# Designing a minibinder for a Lactobacillales alpha/beta hydrolase

The target is an alpha/beta hydrolase from Lactobacillales, possibly a single domain of the protein.

Target sequence: MGNLEFANYIRRYHAQKDFPGVEHWVSMARHYDGIVGINDEPTKTKIDAKTGKPSRMEPEYRALLSLRNIFPRETNVLNIFGNLENGTNSDGDVTNASAKSLKYLINGRAKSYQELMIRGRGGQHSALHNNSQVTKALIRFIW

Starting minibinder, 68 residues: MSKKKPKSKLVEKIRKEAKKKKKRLVLGVYDKKGELVDILIMPNTDKNDIKKYEKLKKKFEKEGYSVD

The two are predicted to dock like this:
């Protein structure tokens, strides 16, 4: 069974009459434009600094492009991802480019968009959940 | 019945803080490996907000996804 990401949930259900809005969405270590070792390489995809647009778009990313027209205007977004500082620009599973590509999908529609990159060992893909820096940022985000 | 869904200490901590400071409802969404992938925060100002939260939770569960 695949994951139903909130991004895919919006794409699938945005037109439903009783579609629930959310005030804040926190994306945790998500691979919007590919996964290391499968369809993403750490050094190939570049992100436009202004728009977040990736230089390469995987099929699942292209399916999410509709968010640019439908993402809820009331939702604040915090995009959290890690960088191991080992030359891969990734958390071990998700490149920073793949995670940062979320910006292009929702910026211009979302109420706000913020990124938080966690550097070092505490930024490893699975370690983010136990990182106090992440906890503090989330608390500040929902205030 | 036993609860088989993993609980995230992060989600629980955020839920506690949300109750203390701004009355918010928090939903954690997990992938099939049990890793937390999304945290959704919704208002909790009246009963309609709670109804929206419960509908969202049920819709994820109906689609077969793990949430708490």
């Amino acid at each position: 069974m695949g994951n139903l990401e909130f991004a895919n949930y919006i794409r699938r259900y945005h037109a439903q009459k009783d579609f629930p809005g959310v005030e804040h969405w926190v994306s945790m270590a998500r691979h919007y434009d590919g996964i290391v070792g499968i369809n993403d390489e750490p050094t190939k995809t570049k992100i436009d600094a202004k728009t977040g647009k990736p230089s390469r778009m995987e099929p699942e990313y292209r399916a999410l492009l509709s968010l640019r027209n439908i993402f809820p205007r009331e939702t604040n977004v915090l995009n959290i991802f890690g960088n191991l500082e080992n030359g891969t620009n990734s958390d071990g599973d998700v490149t920073n480019a793949s995670a940062k590509s979320l910006k292009y999908l929702i910026n211009g529609r979302a109420k706000s968009y913020q990124e938080l990159m966690i550097r070092g060992r505490g930024g490893q893909h699975s370690a983010l959940h136990n990182n106090s820096q992440v906890t503090k940022a989330l608390i500040r985000f929902i205030w | 019945m036993s609860k088989k869904k993993p609980k995230s200490k992060l989600v629980e901590k955020i839920r506690k803080e949300a109750k203390k400071k701004k009355k918010r409802l928090v939903l954690g969404v997990y992938d099939k490996k049990g890793e937390l992938v999304d945290i959704l925060i919704m208002p909790n100002t009246d009963k309609n907000d709670i109804k929206k939260y419960e509908k969202l939770k049920k819709k994820f569960e109906k689609e077969g996804y793990s949430v708490d």

The site centres on the target's E23–M28 strand, which pairs with the binder's second strand. On one side, the binder's first helix meets target T135, L138 and their neighbours. On the other, its second helix meets target F6, Y9, R12 and Y13.

All structures and binding effects here are computed, not measured, and reflect how a prediction model rates the interface. Each design makes replacements in the baseline, the best binder so far.

## D31->E, I41->V, K55->D

Q: Binder D31 has no lasting contact, I41 pairs with the target strand and touches its H24 and I142, and K55 grazes target D18. What follows from D31->E, I41->V and K55->D?

A: Predicted binding is essentially unchanged, and the baseline stays. V41 preserves isoleucine's contacts, probably because it is also branched and suited to strands. Neither E31 nor D55 engages the target steadily.

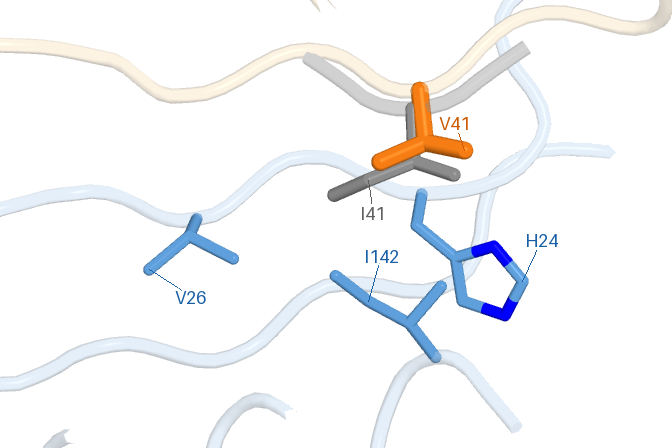
I41->V beside target H24, V26 and I142, with the old side chain gray, the new one orange and target residues blue. These views use one predicted model apiece and draw its polar contacts as dashes; the text goes by what most predictions agree on, which may be fewer bonds.

## R24->K, D38->E

Q: Binder R24 forms a salt bridge with target E23, while D38 hydrogen-bonds to target W25 and the F6 backbone. How do R24->K and D38->E fare?

A: The design is predicted to bind more tightly and becomes the baseline. K24 keeps the bridge and adds target I142 and W143. The longer E38 keeps its hydrogen bonds and now lies against target F6 and E5, despite E5's matching charge. Extra packing at either position may explain the gain.

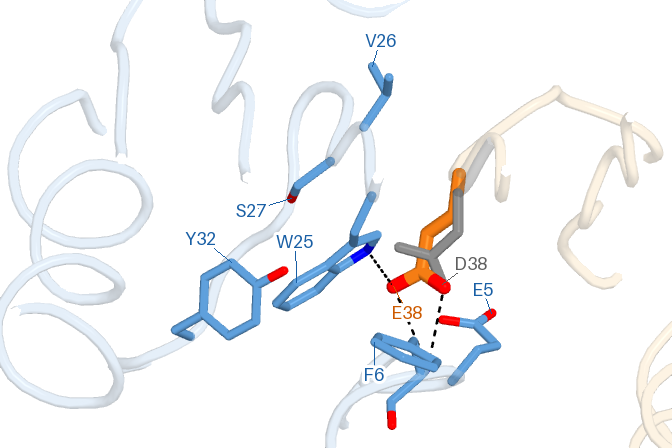
D38->E among target E5, F6, W25 and S27.

## E38->L, K55->N

Q: Binder E38 hydrogen-bonds to target F6 and W25, and in this baseline K55 bridges to target D18. What do E38->L and K55->N do?

A: Computed binding goes down, so neither is kept. L38 touches both target rings but its side chain cannot hydrogen-bond, and N55 loses the salt bridge. Either polar loss could contribute.

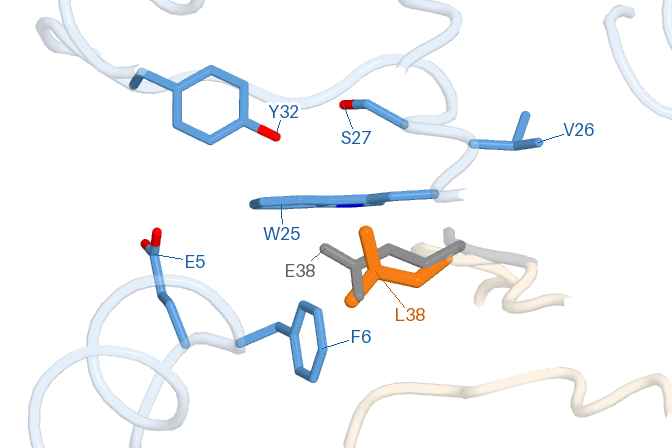
E38->L with target E5, F6, W25 and S27.

## I14->L, K21->R, V37->I

Q: Binder I14 touches target L138, K21 touches target W143, and V37 pairs with target M28 beside R30. What comes of I14->L, K21->R and V37->I?

A: Predicted binding is improved, and all three enter the baseline. L14 additionally reaches target I142, I37 adds target E5, and R21 stays on W143. Fuller hydrophobic packing is a plausible cause, though no single replacement can be credited.

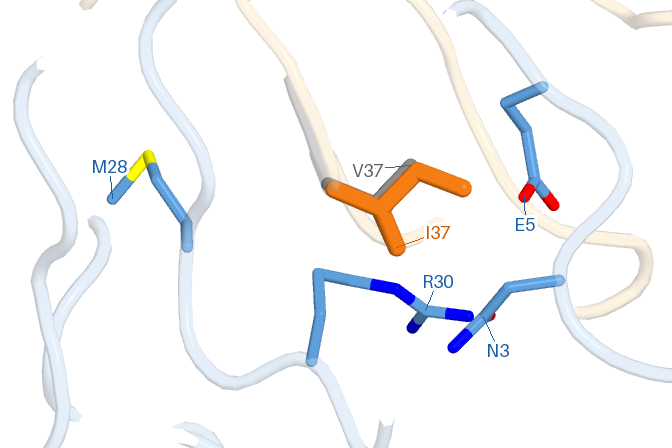
V37->I near target N3, E5, M28 and R30.

## E17->F, K22->Y, K59->Y

Q: Binder E17 rests on target I139 and W143, K22's backbone bonds to W143, and K59 touches target Y9 and Y13 while bonding to Q16. What happens with E17->F, K22->Y and K59->Y?

A: The design is inferior by the score and is dropped. F17 keeps the same partners, Y22 touches W143 without the backbone bond, and Y59 trades target Q16 for bonds to E5 and R12. Binder R21 also leaves W143, so the new rings may disturb the existing fit.

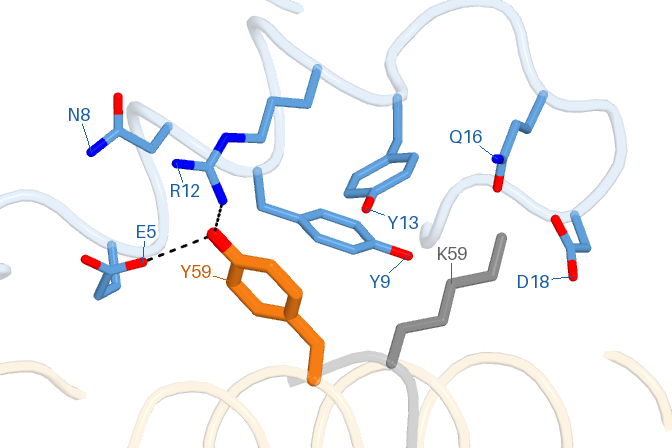
K59->Y among target E5, Y9, R12, Y13 and Q16.

## L14->R, E17->D, A18->E

Q: Binder L14, E17 and A18 together cover target L138, I139, I142 and W143. What is the effect of L14->R, E17->D and A18->E?

A: They are predicted to destabilize the complex, and the baseline holds. None of the new residues maintains a target contact. This greasy patch probably offers too little to compensate charged groups for leaving water.

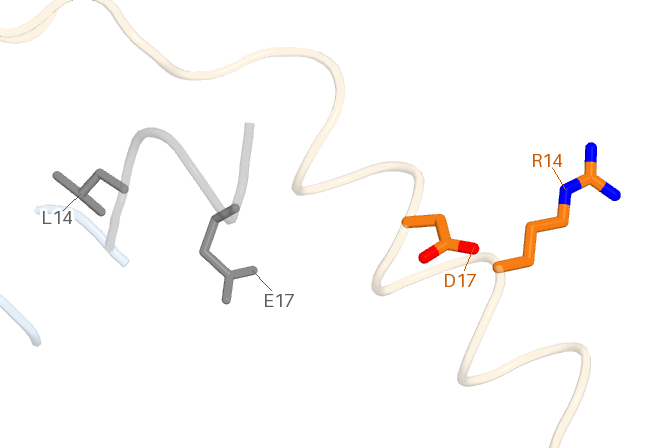
L14->R and E17->D, with the old binder laid onto the new pose and no target residue near enough to draw.

## R21->K, I39->R, E63->M

Q: Binder R21 touches target W143, I39 pairs with target V26, and E63 bonds to target R12 and Y13. Where do R21->K, I39->R and E63->M lead?

A: Predicted binding is sharply reduced, and the design is discarded. The model cannot place the binder reliably, so its contacts are unknown. R39 would bring charge into a hydrophobic spot, and M63 cannot form a salt bridge. Both are likelier causes than restoring the original K21.

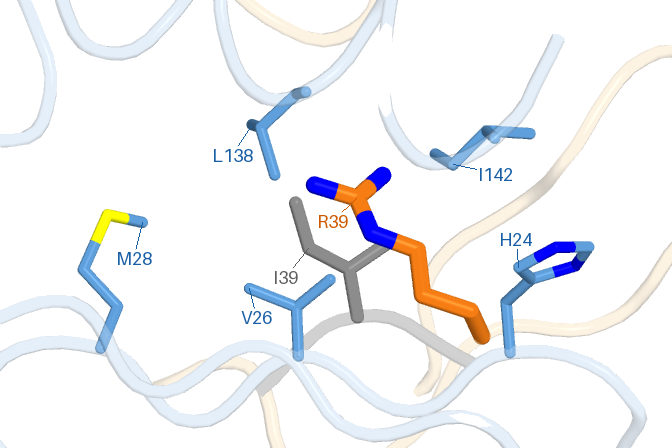
I39->R with target H24, V26, M28, L138 and I142.

## P43->E, E63->Y

Q: Binder P43 sits against target E23, while E63 bridges to target R12 and hydrogen-bonds to Y13. How does the complex respond to P43->E and E63->Y?

A: The binder is predicted to bind more weakly, so the baseline remains. E43 only brushes E23, and Y63 leaves both partners for target E5. Losing the acid that complements R12 is a likely cost.

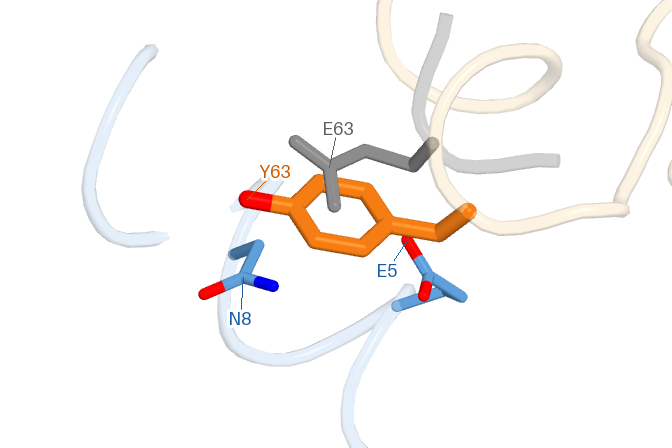
E63->Y near target E5 and N8, with the old binder laid onto the new pose.

## P43->E, K55->L, Y65->D

Q: Binder P43 touches target E23, K55 now just grazes target D18, and Y65 bonds to the backbone of target L4 and E5. What about P43->E, K55->L and Y65->D?

A: Computed binding stays about level, and nothing is carried forward. L55 meets target D18 and P20, perhaps offsetting Y65's lost bonds and the placement of E43 and D65 beside target acids. Tolerance of E43 here points toward Y63 as the previous design's problem.

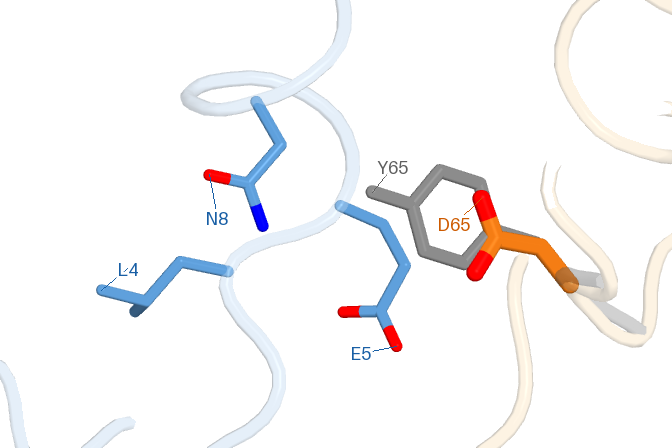
Y65->D beside target L4, E5 and N8.

## I37->F, F60->Y

Q: Binder I37 touches target E5 and R30 and pairs with M28, while F60 lies against target E5, F6 and Y9. What do I37->F and F60->Y bring?

A: The design is comparable by the score, leaving the baseline in place. F37 loses E5 but retains R30 and the strand pairing. Y60 gives up some packing for a hydrogen bond to the F6 backbone, apparently a fair exchange.

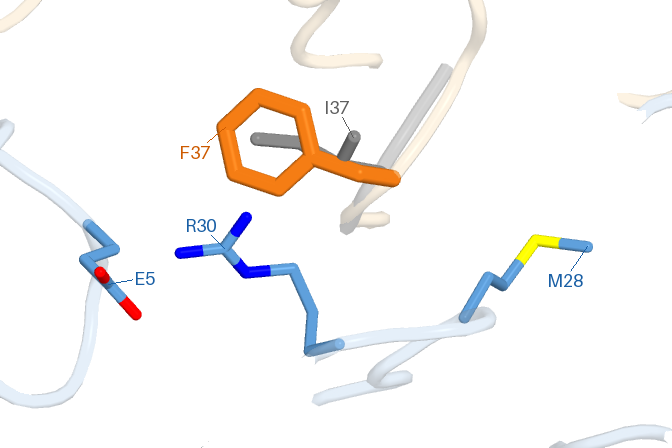
I37->F with target E5, M28 and R30.

## E17->S, E63->R

Q: Binder E17 spans target I139 and W143, and E63 pairs its charge with target R12. What results from E17->S and E63->R?

A: Computed binding goes down steeply, and both are rejected. The short S17 hydrogen-bonds to W143 but loses I139. R63 bridges to target E5, yet sits near the equally positive R12. Repulsion and lost packing may both matter.

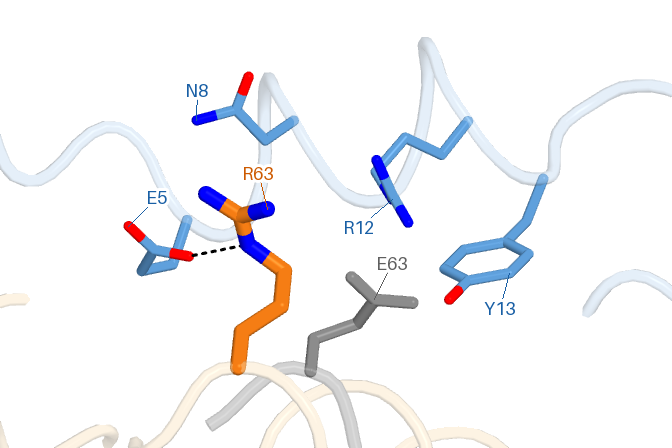
E63->R among target E5, N8, R12 and Y13.

## L14->F, L36->H, F60->V

Q: Binder L14 touches target L138 and I142, L36 touches target M28 and bonds through its backbone to H129, and F60 meets target E5, F6 and Y9. How do L14->F, L36->H and F60->V perform?

A: The design is far inferior by the score and is set aside. F14 adds target I139 and W143, but H36 loses M28 and the backbone bond, and V60 retains only E5. These losses, or crowding by F14, may outweigh the added contact.

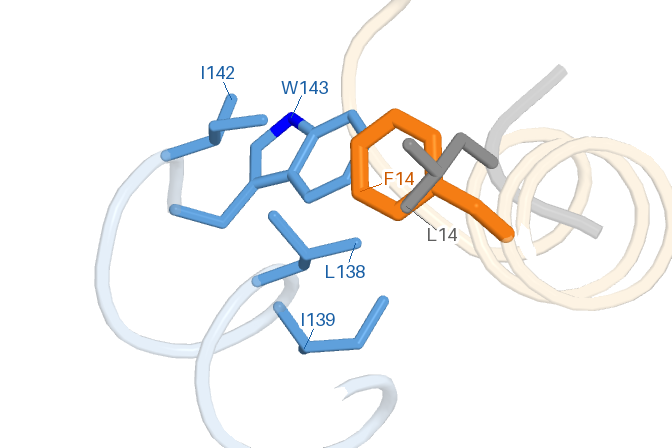
L14->F against target L138, I139, I142 and W143.

## L14->R, E17->D, L40->P

Q: Binder L14 and E17 cover the patch around target I139 and I142, while L40 touches target F6, V22 and W25. What follows from L14->R, E17->D and L40->P?

A: They are predicted to destabilize the complex severely, so the baseline stands. No trustworthy arrangement emerges. R14 and D17 cost less when combined with A18->E, which casts suspicion on P40: proline lacks a backbone NH and can distort a strand.

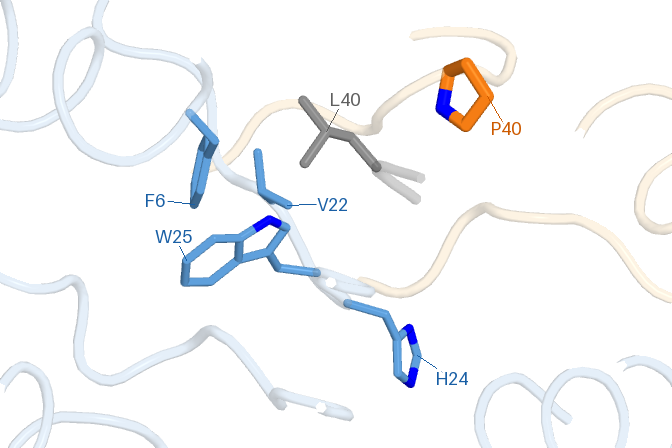
L40->P near target F6, V22, H24 and W25, with the variant laid onto the earlier design's pose.

## E35->D, I37->F, I41->H

Q: Binder E35 hydrogen-bonds to target S126, I37 touches target E5 and R30, and I41 rests on target H24 and I142. What do E35->D, I37->F and I41->H change?

A: Predicted binding is greatly reduced, and none is adopted. D35 loses its bond, while F37, tolerated earlier, keeps its contacts. H41 bonds to H24 and extends to target E23 and W143, as binder K24 loses its salt bridge. The polar ring may be displacing that neighbour.

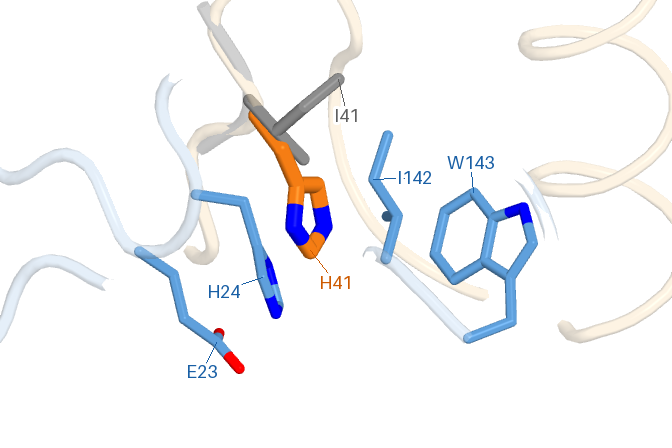
I41->H among target E23, H24, I142 and W143.

## E17->K, E38->P

Q: Binder E17 contacts target I139 and W143, and E38 bonds to target W25 and the F6 backbone. What is the outcome of E17->K and E38->P?

A: Computed binding falls, and the baseline is retained. K17 holds only W143. Like leucine before it, P38 touches F6 and W25 without hydrogen bonds, suggesting that packing alone is insufficient here.

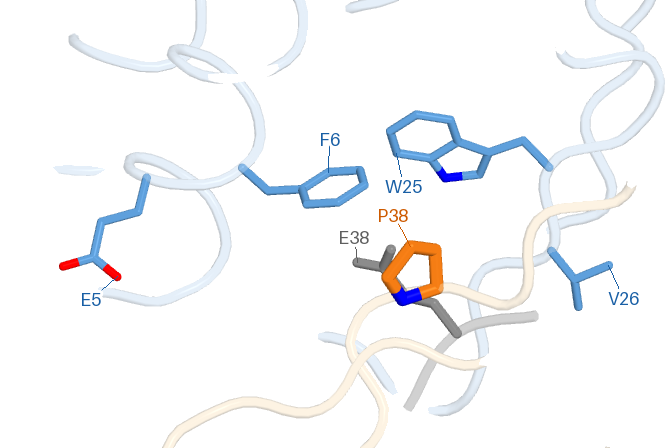
E38->P with target E5, F6, W25 and V26.

## K22->Q, E38->R

Q: Binder K22's backbone bonds to target W143, while E38 bonds to target F6 and W25. How do K22->Q and E38->R compare?

A: Predicted binding is roughly unchanged, so the baseline continues. Q22 keeps the backbone bond. R38 touches F6 and W25 and finds new hydrogen bonds to target N3 and the G2 backbone, despite nearby target R30. Hydrogen bonding seems more important here than the sign of the charge.

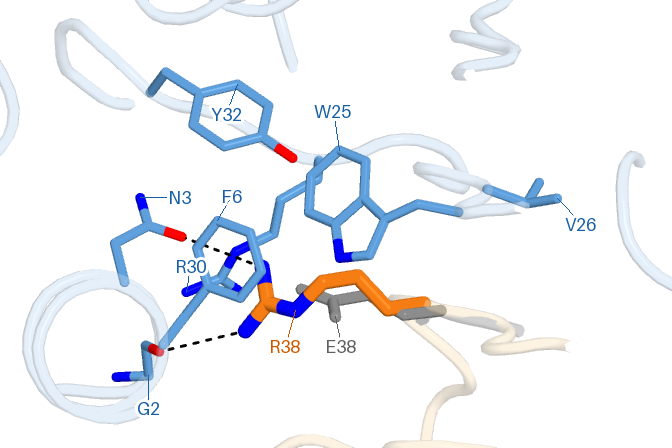
R38 replacing E38 near target G2, N3, F6, W25 and R30.

## A18->P, M42->Q, F60->L

Q: Binder A18 touches target W143, M42 touches target V22, and F60 meets target E5, F6 and Y9. What happens with A18->P, M42->Q and F60->L?

A: The design is predicted to bind much more weakly and is not kept. Q42 retains V22 and bonds to the target G21 backbone, but P18 loses W143 and L60 holds only Y9. Proline may disrupt the helix, and leucine may be a poor substitute for the ring.

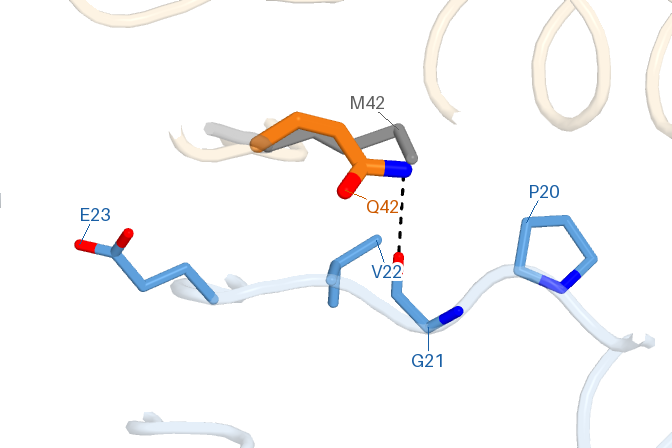
M42->Q beside target P20, G21, V22 and E23.

## E38->P, Y65->V

Q: Binder E38 bonds to target F6 and W25, and Y65 to the backbone of target L4 and E5. What comes of E38->P and Y65->V?

A: The pair is predicted to destabilize the complex greatly and is rejected. Both positions lose their hydrogen bonds, the binder shifts, and its I37 stops pairing with target M28. Each position has been changed before at smaller cost, so losing both neighbouring anchors may be what loosens the strand.

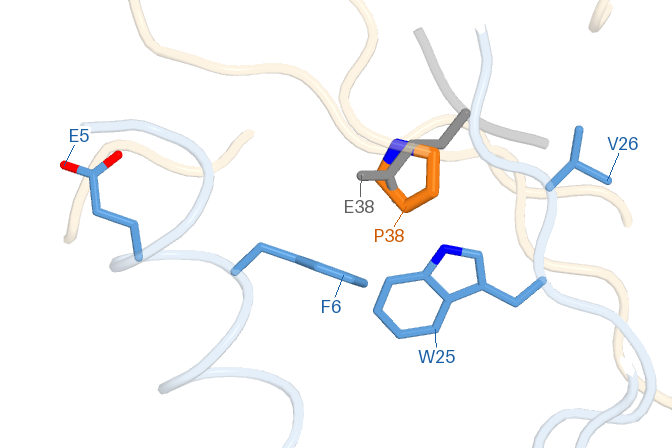
E38->P near target E5, F6, W25 and V26.

## What this target wants

The best design carries I14->L, K21->R, R24->K, V37->I and D38->E. It is superior to the start by the score, with a confidently predicted interface.

Final sequence: MSKKKPKSKLVEKLRKEAKKRKKKLVLGVYDKKGELIEILIMPNTDKNDIKKYEKLKKKFEKEGYSVD

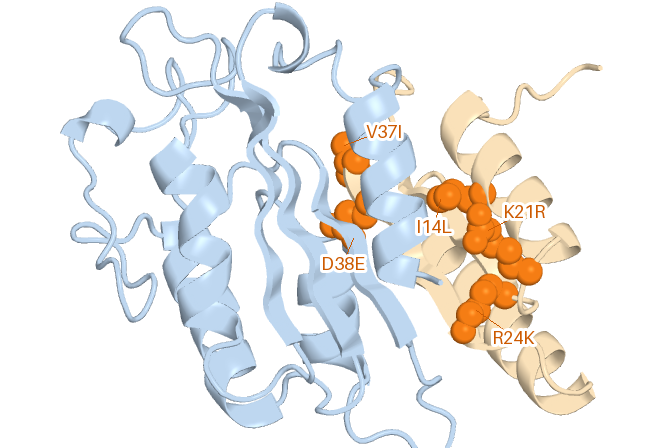
The final complex, with the target pale blue, the binder pale orange and side chains that differ from the start as orange spheres.

Because replacements come in groups, the preferences at each position are inferences. The predictions favor an intact binder strand from 37 to 41, paired with target E23–M28 and hydrophobic at 37, 39, 40 and 41. Position 38 does best with a long, hydrogen-bonding side chain beside target F6 and W25.

Against target L138, I139, I142 and W143, they favor binder L14, the long E17 and the small A18, with K24 nearby bridging to target E23. On the opposite flank, they favor an aromatic ring at binder 60 near target F6 and glutamate at 63 for target R12 and Y13. Binder 31, 43 and 55 appear more permissive.

The predictions disfavor proline in the pairing strand or first helix, charge at binder 14 or 39, histidine at 41, and extra bulk that comes at the expense of existing hydrogen bonds and salt bridges.